# Fitting an antibody around a lysine on a DUF424 protein

A lysine stands on a helix of the target, a DUF424 family protein from a Micrarchaeota archaeon. In the starting model, an antibody Fv meets its positive tip with a glutamate and packs hydrophobic side chains against it. Structures and outcomes here are computed rather than measured, with each effect resting on a model's assessment of the interface.

Target sequence: MYINLSVRGEKRIVAACDSELLGQVFEEGGAILDLERHKSFYMGEKADAGKLGNALGKFDSANLVGKKAVGVALERGIAEKEDVKYIKKVPHLQIYRI

Starting Fv: VH: QVQLVQSGAEVKKPGASVKVSCKASGYNFRLYAIQWVRQAPGQGLEWMGEIFIILDLIEYTENFKDRVTMTRDTSTSTVYMELSSLRSEDTAVYYCARDKGEGSSEENLAVWGQGTLVTVSS VL: DIQMTQSPSSLSASVGDRVTITCGASENILINVNWYQQKPGKAPKLLIYGADDLEDGVPSRFSGSGSGTDFTLTISSLQPEDFATYYCQNIKNLIRTFGQGTKVEIK

Computed backbone of the complex, before any changes:
């Protein structure tokens, strides 16, 4: 997967996307997941589940796309299956810690 | 080391069902999909479907959706593929496989089970 | 479902030859293609993932190229151990169909 760790203000943002999804566009029922237009938001470095899991140890918001990225969040218990949204059966998870 | 070990060969009659197991070891079972691929004698590879373990997210091809059931048991790190209403055309070697993981270590290599021959004969 | 069409269905070549196998997708799949080698009686082995990335331990004589709908596997200098059948696979989205295969025979 790809991971992008960034800071906006003093907020830490974790963005991650499964490698095979990057550059694709998914649309269903008026909702759109545009991973070509928003490529730079997710595209940082290649990472495995361990690196993403470490980044999810401390963050203010996370935006995760794809079964591998979303699976790490579920495995760590920071989100539940019910929090996962789907567009064309692509799982997407947004987490905010305020 | 990452391994997928499948159950042994089976001989079935038309109309029966077969349940093939695939036991995973050497990696975090919950974070990967397991796909099933079959190959009839002298034929090419046919993708049947996959199960992504932690989400229990399952896909079947149209050809199999009405006859195949994939399940998992996380306590034994095992997936199952059950094919019902067997026909002679279902005679094939059935493989389970895990996709390549991220990174360059040996644990991230793509892995295939050894295959399970299912013979359907009257 | 996305159809993957391989060409040729079989070929014969000599050791040292350059071999090229093509795979066409029925729709744009970006770089979402894997290539596999299968020897008789064995499970398939991943060679190339994401159109052009070599799996670890695969000899550098294997290479992949292409994007969109047209993809190519190249063996730069065919070796005796490269006698096998080669498959492309669509890995875009949910349904991951294989091509019909290309059998490579060594003269």

That lysine is K67. Binder residues are marked heavy or light and numbered sequentially along each chain; unmarked residues belong to the target. Each candidate is built from the incumbent, the best design so far, and compared with it.

## The heavy-chain loops facing K67

What happens with heavy L57E + K100L, in CDR-H2 and CDR-H3? Computed binding goes down sharply. Heavy L57 only grazes K89, and heavy K100 has no stable partner. A glutamate might seem suited to the nearby lysines, but the model cannot place this candidate with confidence, so the contacts offer no explanation.

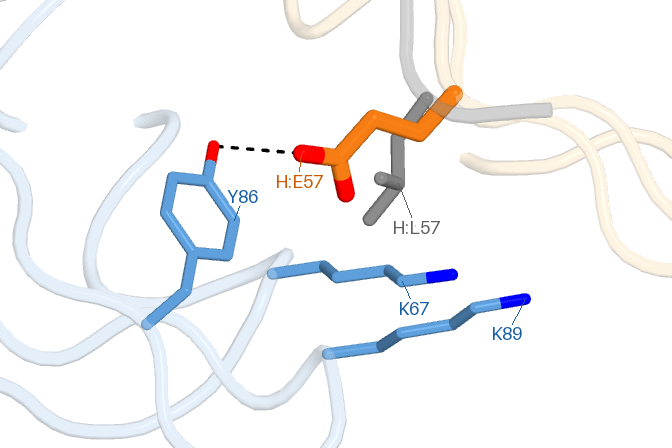
Heavy L57E near K67, Y86 and K89, with the old side chain gray, the new one orange and target residues blue. Only one of the repeated predictions is pictured each time, with dashes for its possible hydrogen bonds; a bond that most other predictions lack is treated as absent in the text.

How does heavy F52D + D99E + L109I fare? It is predicted to be damaging. Heavy D52 still lies against K67, but offers less surface than the ring and forms no salt bridge. In CDR-H3, heavy E99 approaches the like-charged E20, while heavy 109 stays off the target. Either poorer packing or repulsion could be responsible.

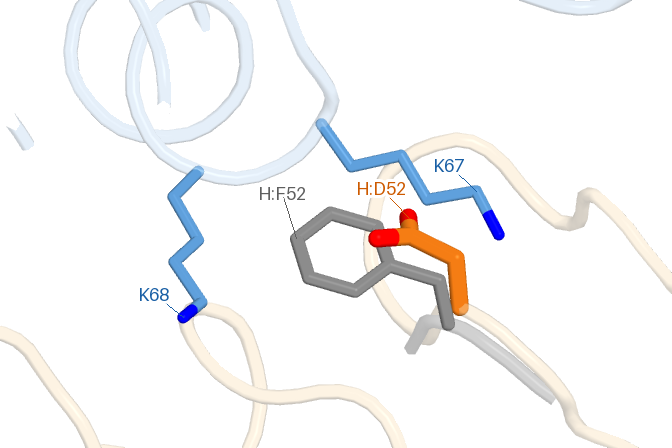
Heavy F52D beside K67 and K68.

And heavy R30Y + F52G + K100R? The predicted damage is large, and no reliable pose emerges. Tyrosine cannot reproduce the salt bridge from heavy R30, in CDR-H1, to E75, and glycine removes the ring resting on K67. Both are plausible costs, though neither is separated from the edit at heavy 100. The starting design remains the incumbent.

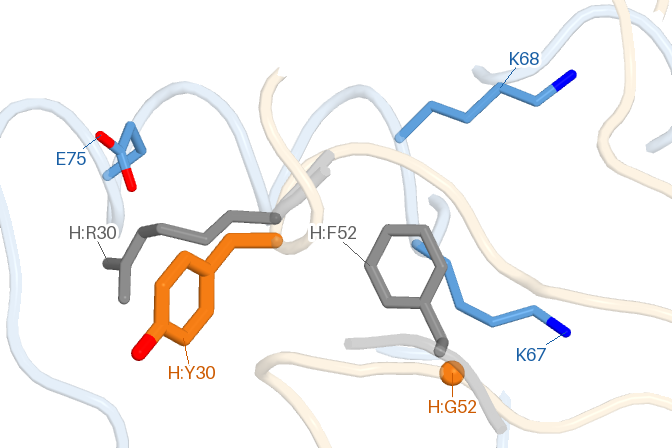
Heavy F52G and R30Y with K67, K68 and E75.

## The rim near Q24 and P91

What comes of pairing heavy N108D, in CDR-H3, with light K92H, in CDR-L3? Computed binding goes up, and both edits are carried forward. Heavy 108 has no lasting contact in either form, and the histidine only brushes Q24, where the lysine packs. The gains lie elsewhere: heavy L57 settles on P91, the heavy I58 backbone hydrogen-bonds to K89, and heavy E102 pairs with K68. The effect may be indirect, and neither edit can claim it alone.

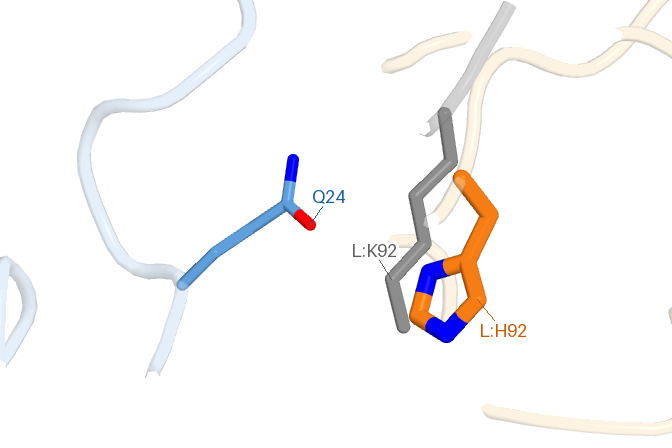
Light K92H next to Q24.

Is there room for a ring, with heavy L57F alone? This edit is predicted to be severely damaging. The leucine nestles against Y86 and P91, whereas phenylalanine lies on K67 and K89, and the neighbouring backbone bond to K89 disappears. Both side chains are hydrophobic, so shape is the likely problem.

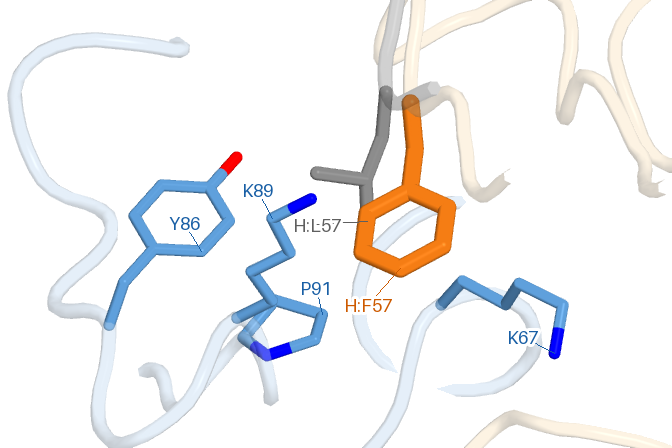
Heavy L57F among K67, Y86, K89 and P91.

## CDR-H3 and neighbouring CDR-H2

What if CDR-H3 trades a glycine for an acid, with heavy G101D? The edit is predicted to be advantageous and joins the incumbent. Glycine makes no persistent contact, but aspartate packs on D48, hydrogen-bonds to the A49 backbone and forms a salt bridge with K68, which heavy E102 gives up as it bonds to S19. A short carboxylate seems well matched to a spot offering both a backbone partner and a positive charge.

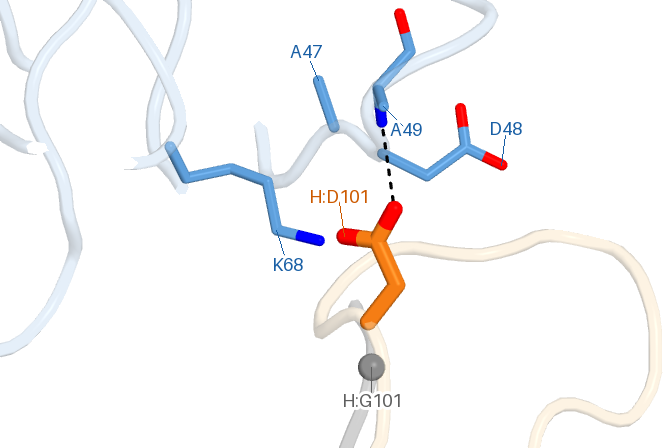
Heavy G101D with A47, D48, A49 and K68.

What do two aromatics, heavy L55Y + S104F, bring? Computed binding goes down a long way. Heavy L55 fits among K67, L74 and P91; tyrosine leaves P91 and hydrogen-bonds to the helix backbone at K67 and G71. Heavy L57 also loses P91, and heavy F104 finds no partner where serine grazed D48. The new bonds may come at the price of a disturbed hydrophobic fit.

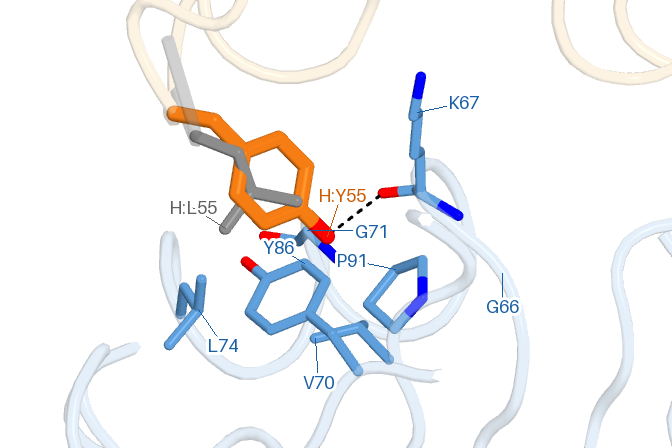
Heavy L55Y amid G66, K67, V70, G71, L74, Y86 and P91.

Suppose the acid sits in CDR-H2 instead, through heavy F52D + D101L? The pair is predicted to be strongly damaging. Heavy L101 packs on K68 but has neither the salt bridge nor the bond to A49. Heavy D52 touches only K67, where the ring spans K67 and K68. Each position seems to lose chemistry that suits it, though their shares of the loss are unknown.

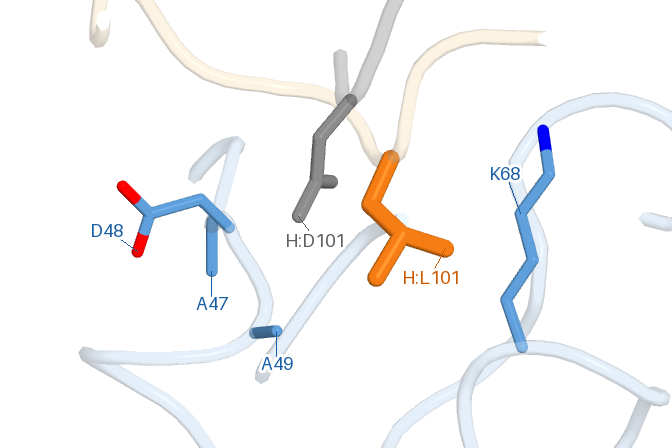
Heavy D101L with A47, D48, A49 and K68.

Where does heavy E102D + S104V with light L94N lead? To a steep drop in computed binding. The shorter heavy D102 keeps the S19 hydrogen bond and adds a backbone bond with M1, and heavy V104 reaches K46. Light N94, however, only skims K88, K89 and V90, whereas the leucine packs on the latter two, and light I91 leaves E20. Weaker light-chain packing may contribute, but the contacts do not settle the cause.

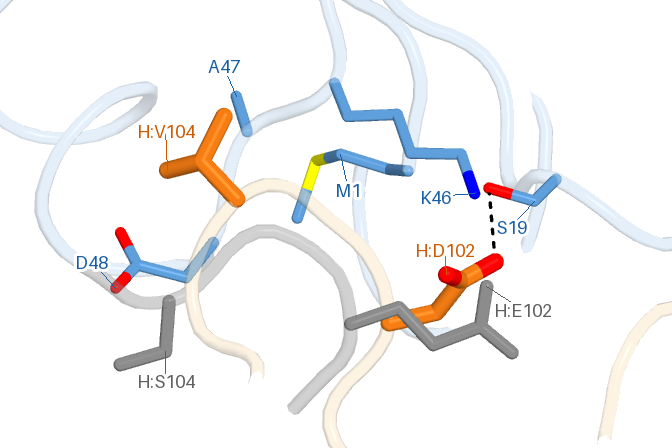
Heavy E102D and S104V near M1, S19, K46, A47 and D48.

## CDR-L1 and the loops along the helix

Does light V33L, in CDR-L1, matter? It is predicted to be tolerated, with essentially no change, so the incumbent keeps valine. Neither side chain engages the target, and a similar hydrophobic residue presumably fills the same role within the Fv.

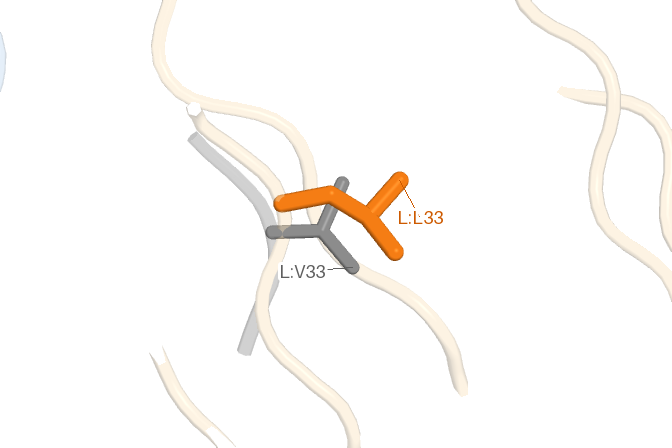
Light V33L, with no target residue close enough to be drawn.

What about heavy L31W + I54K + L57A? Computed binding goes down drastically, and the pose becomes uncertain. In the incumbent, heavy L31 and I54 cover the helix from G71 to E75, while heavy L57 rests on P91. Adding bulk, introducing charge and trimming a side chain could each spoil that close fit.

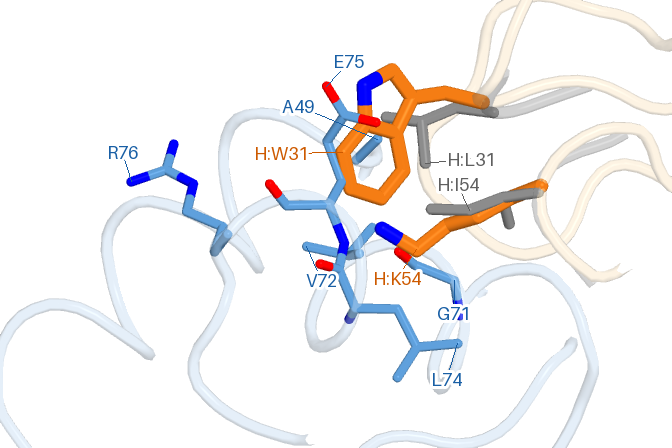
Heavy L31W and I54K laid onto the earlier design's pose, with A49, G71, V72, L74, E75 and R76.

How do heavy L55M + G103L compare? They are predicted to be highly damaging, again without a trustworthy pose. Methionine replaces the branched side chain among K67, L74 and P91, and leucine replaces a glycine skirting K46, A47 and D48. Crowding or lost loop flexibility is conceivable, but there are no new contacts to confirm either.

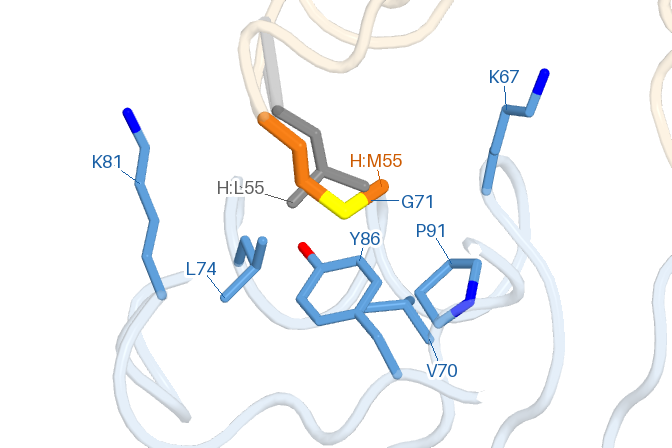
Heavy L55M with K67, V70, G71, L74, K81, Y86 and P91.

What follows from heavy Y32N with light N32D? Computed binding goes down. Heavy 32 remains at the fringe of K68. Light N32 packs on E20 and hydrogen-bonds to its backbone, while the aspartate scarcely reaches it, perhaps because it lacks the amide donor and faces another acid. Heavy R30 also loses its E75 salt bridge, and heavy D101 its hold on D48 and A49.

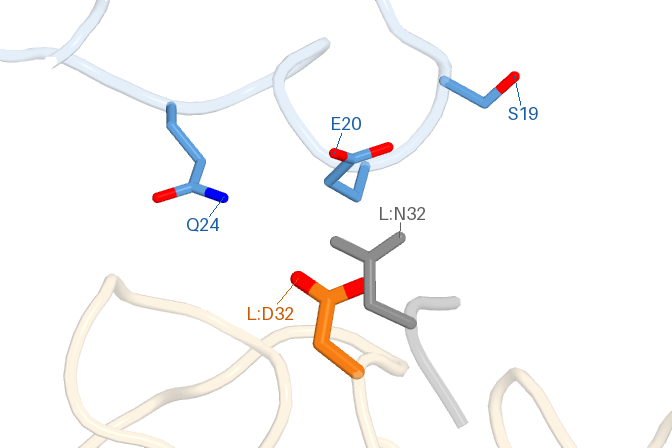
Light N32D beside S19, E20 and Q24.

And when heavy Y32N comes with heavy E50W + S105D? Here the predicted damage is severe. Heavy W50 packs on K67 but cannot replace the glutamate's salt bridge, and heavy D105 brings negative charge against D48, where serine had no contact. Heavy R30 and D101 suffer the same losses as in the previous candidate, hinting that the shared edit removes a tyrosine that supports the loops.

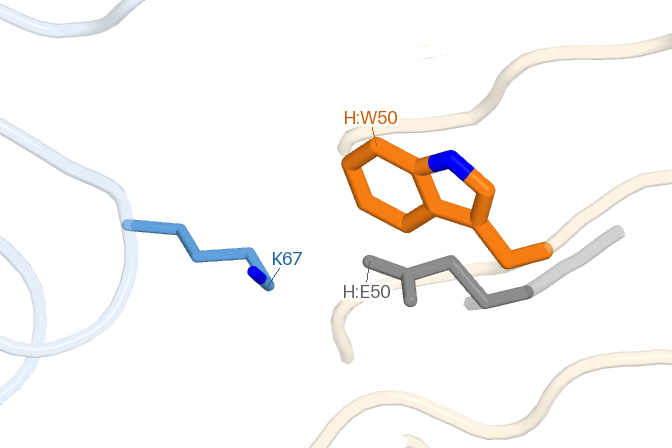
Heavy E50W against K67.

## The light-chain edge

What does a charge do in CDR-L3, with light L94D? It is predicted to be tolerated, leaving computed binding about level, and is not kept. Packing on K89 and V90 gives way to a salt bridge with K67. The exchange appears to balance, which would fit asparagine, with neither contact, being a poor substitute here.

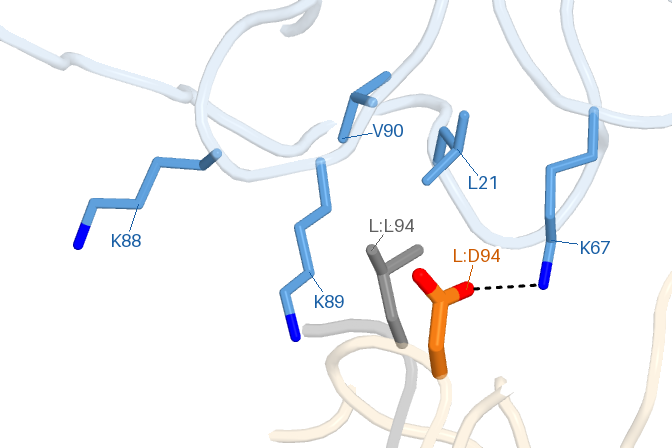
Light L94D among L21, K67, K88, K89 and V90.

What is the effect of heavy S104E with light I31N + H92K? The combination is predicted to be advantageous and becomes the incumbent. The restored light K92 packs on Q24 again, while heavy E104 and light N31 make no steady contact. Elsewhere, heavy E102 forms a salt bridge with K46 and light R96 with E20, although heavy L57 slips off P91. Better charge pairing may explain the gain, but no single edit earns the credit.

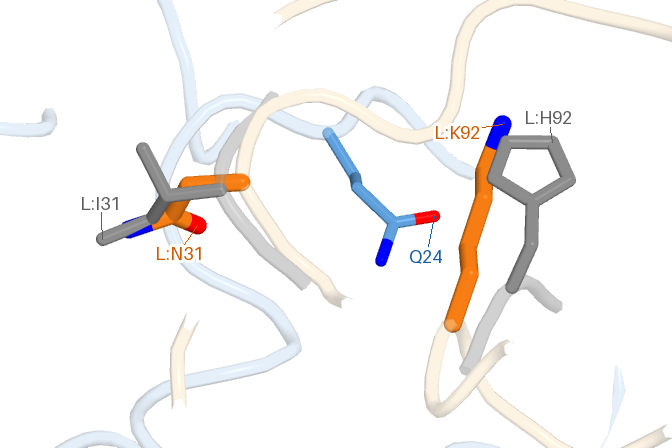
Light H92K and I31N, with Q24.

## What this target wants

The best design overall carries heavy G101D + S104E + N108D and light I31N. Its modelled interface is confident, and its computed binding is far above that of the start.

Final Fv: VH: QVQLVQSGAEVKKPGASVKVSCKASGYNFRLYAIQWVRQAPGQGLEWMGEIFIILDLIEYTENFKDRVTMTRDTSTSTVYMELSSLRSEDTAVYYCARDKDEGESEEDLAVWGQGTLVTVSS VL: DIQMTQSPSSLSASVGDRVTITCGASENILNNVNWYQQKPGKAPKLLIYGADDLEDGVPSRFSGSGSGTDFTLTISSLQPEDFATYYCQNIKNLIRTFGQGTKVEIK

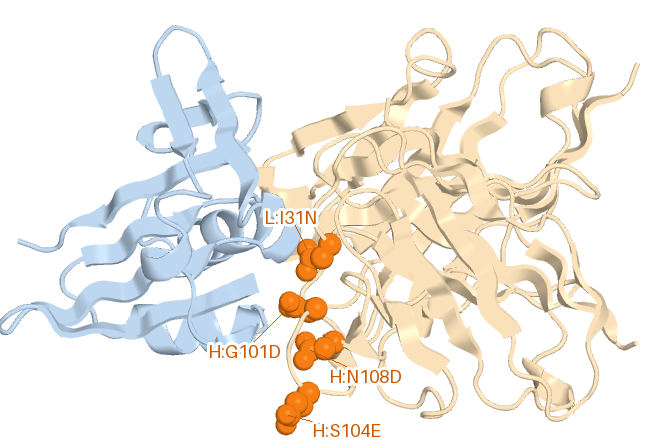
The whole final complex, target pale blue and binder pale orange, with side chains that differ from the start as orange spheres.

The predictions favor meeting K67 with an acid at heavy 50 and a ring at heavy 52, and keeping branched hydrophobic residues at heavy 31, 54, 55 and 57 against the helix and the Y86–P91 patch. Of these positions, only heavy 57 is tested alone.

Around that core, they favor complementary charges: heavy R30 for E75, heavy E59 for K89, heavy E102 and light D53 for K46, and light R96 for E20. Aspartate at heavy 101 is the one gain traced to a single edit; it keeps its A49 backbone bond in the final model, though not its K68 salt bridge. Light 32 appears to suit an amide, and light 94 accepts leucine or aspartate.

The predictions argue against phenylalanine at heavy 57 and, less directly, against tyrosine at heavy 55 or removing the rings at heavy 32 and 52. New acids facing E20 also look unfavorable. Like charges are not always prohibitive, however: the best design holds heavy D108 near D48 and heavy R72 near K81.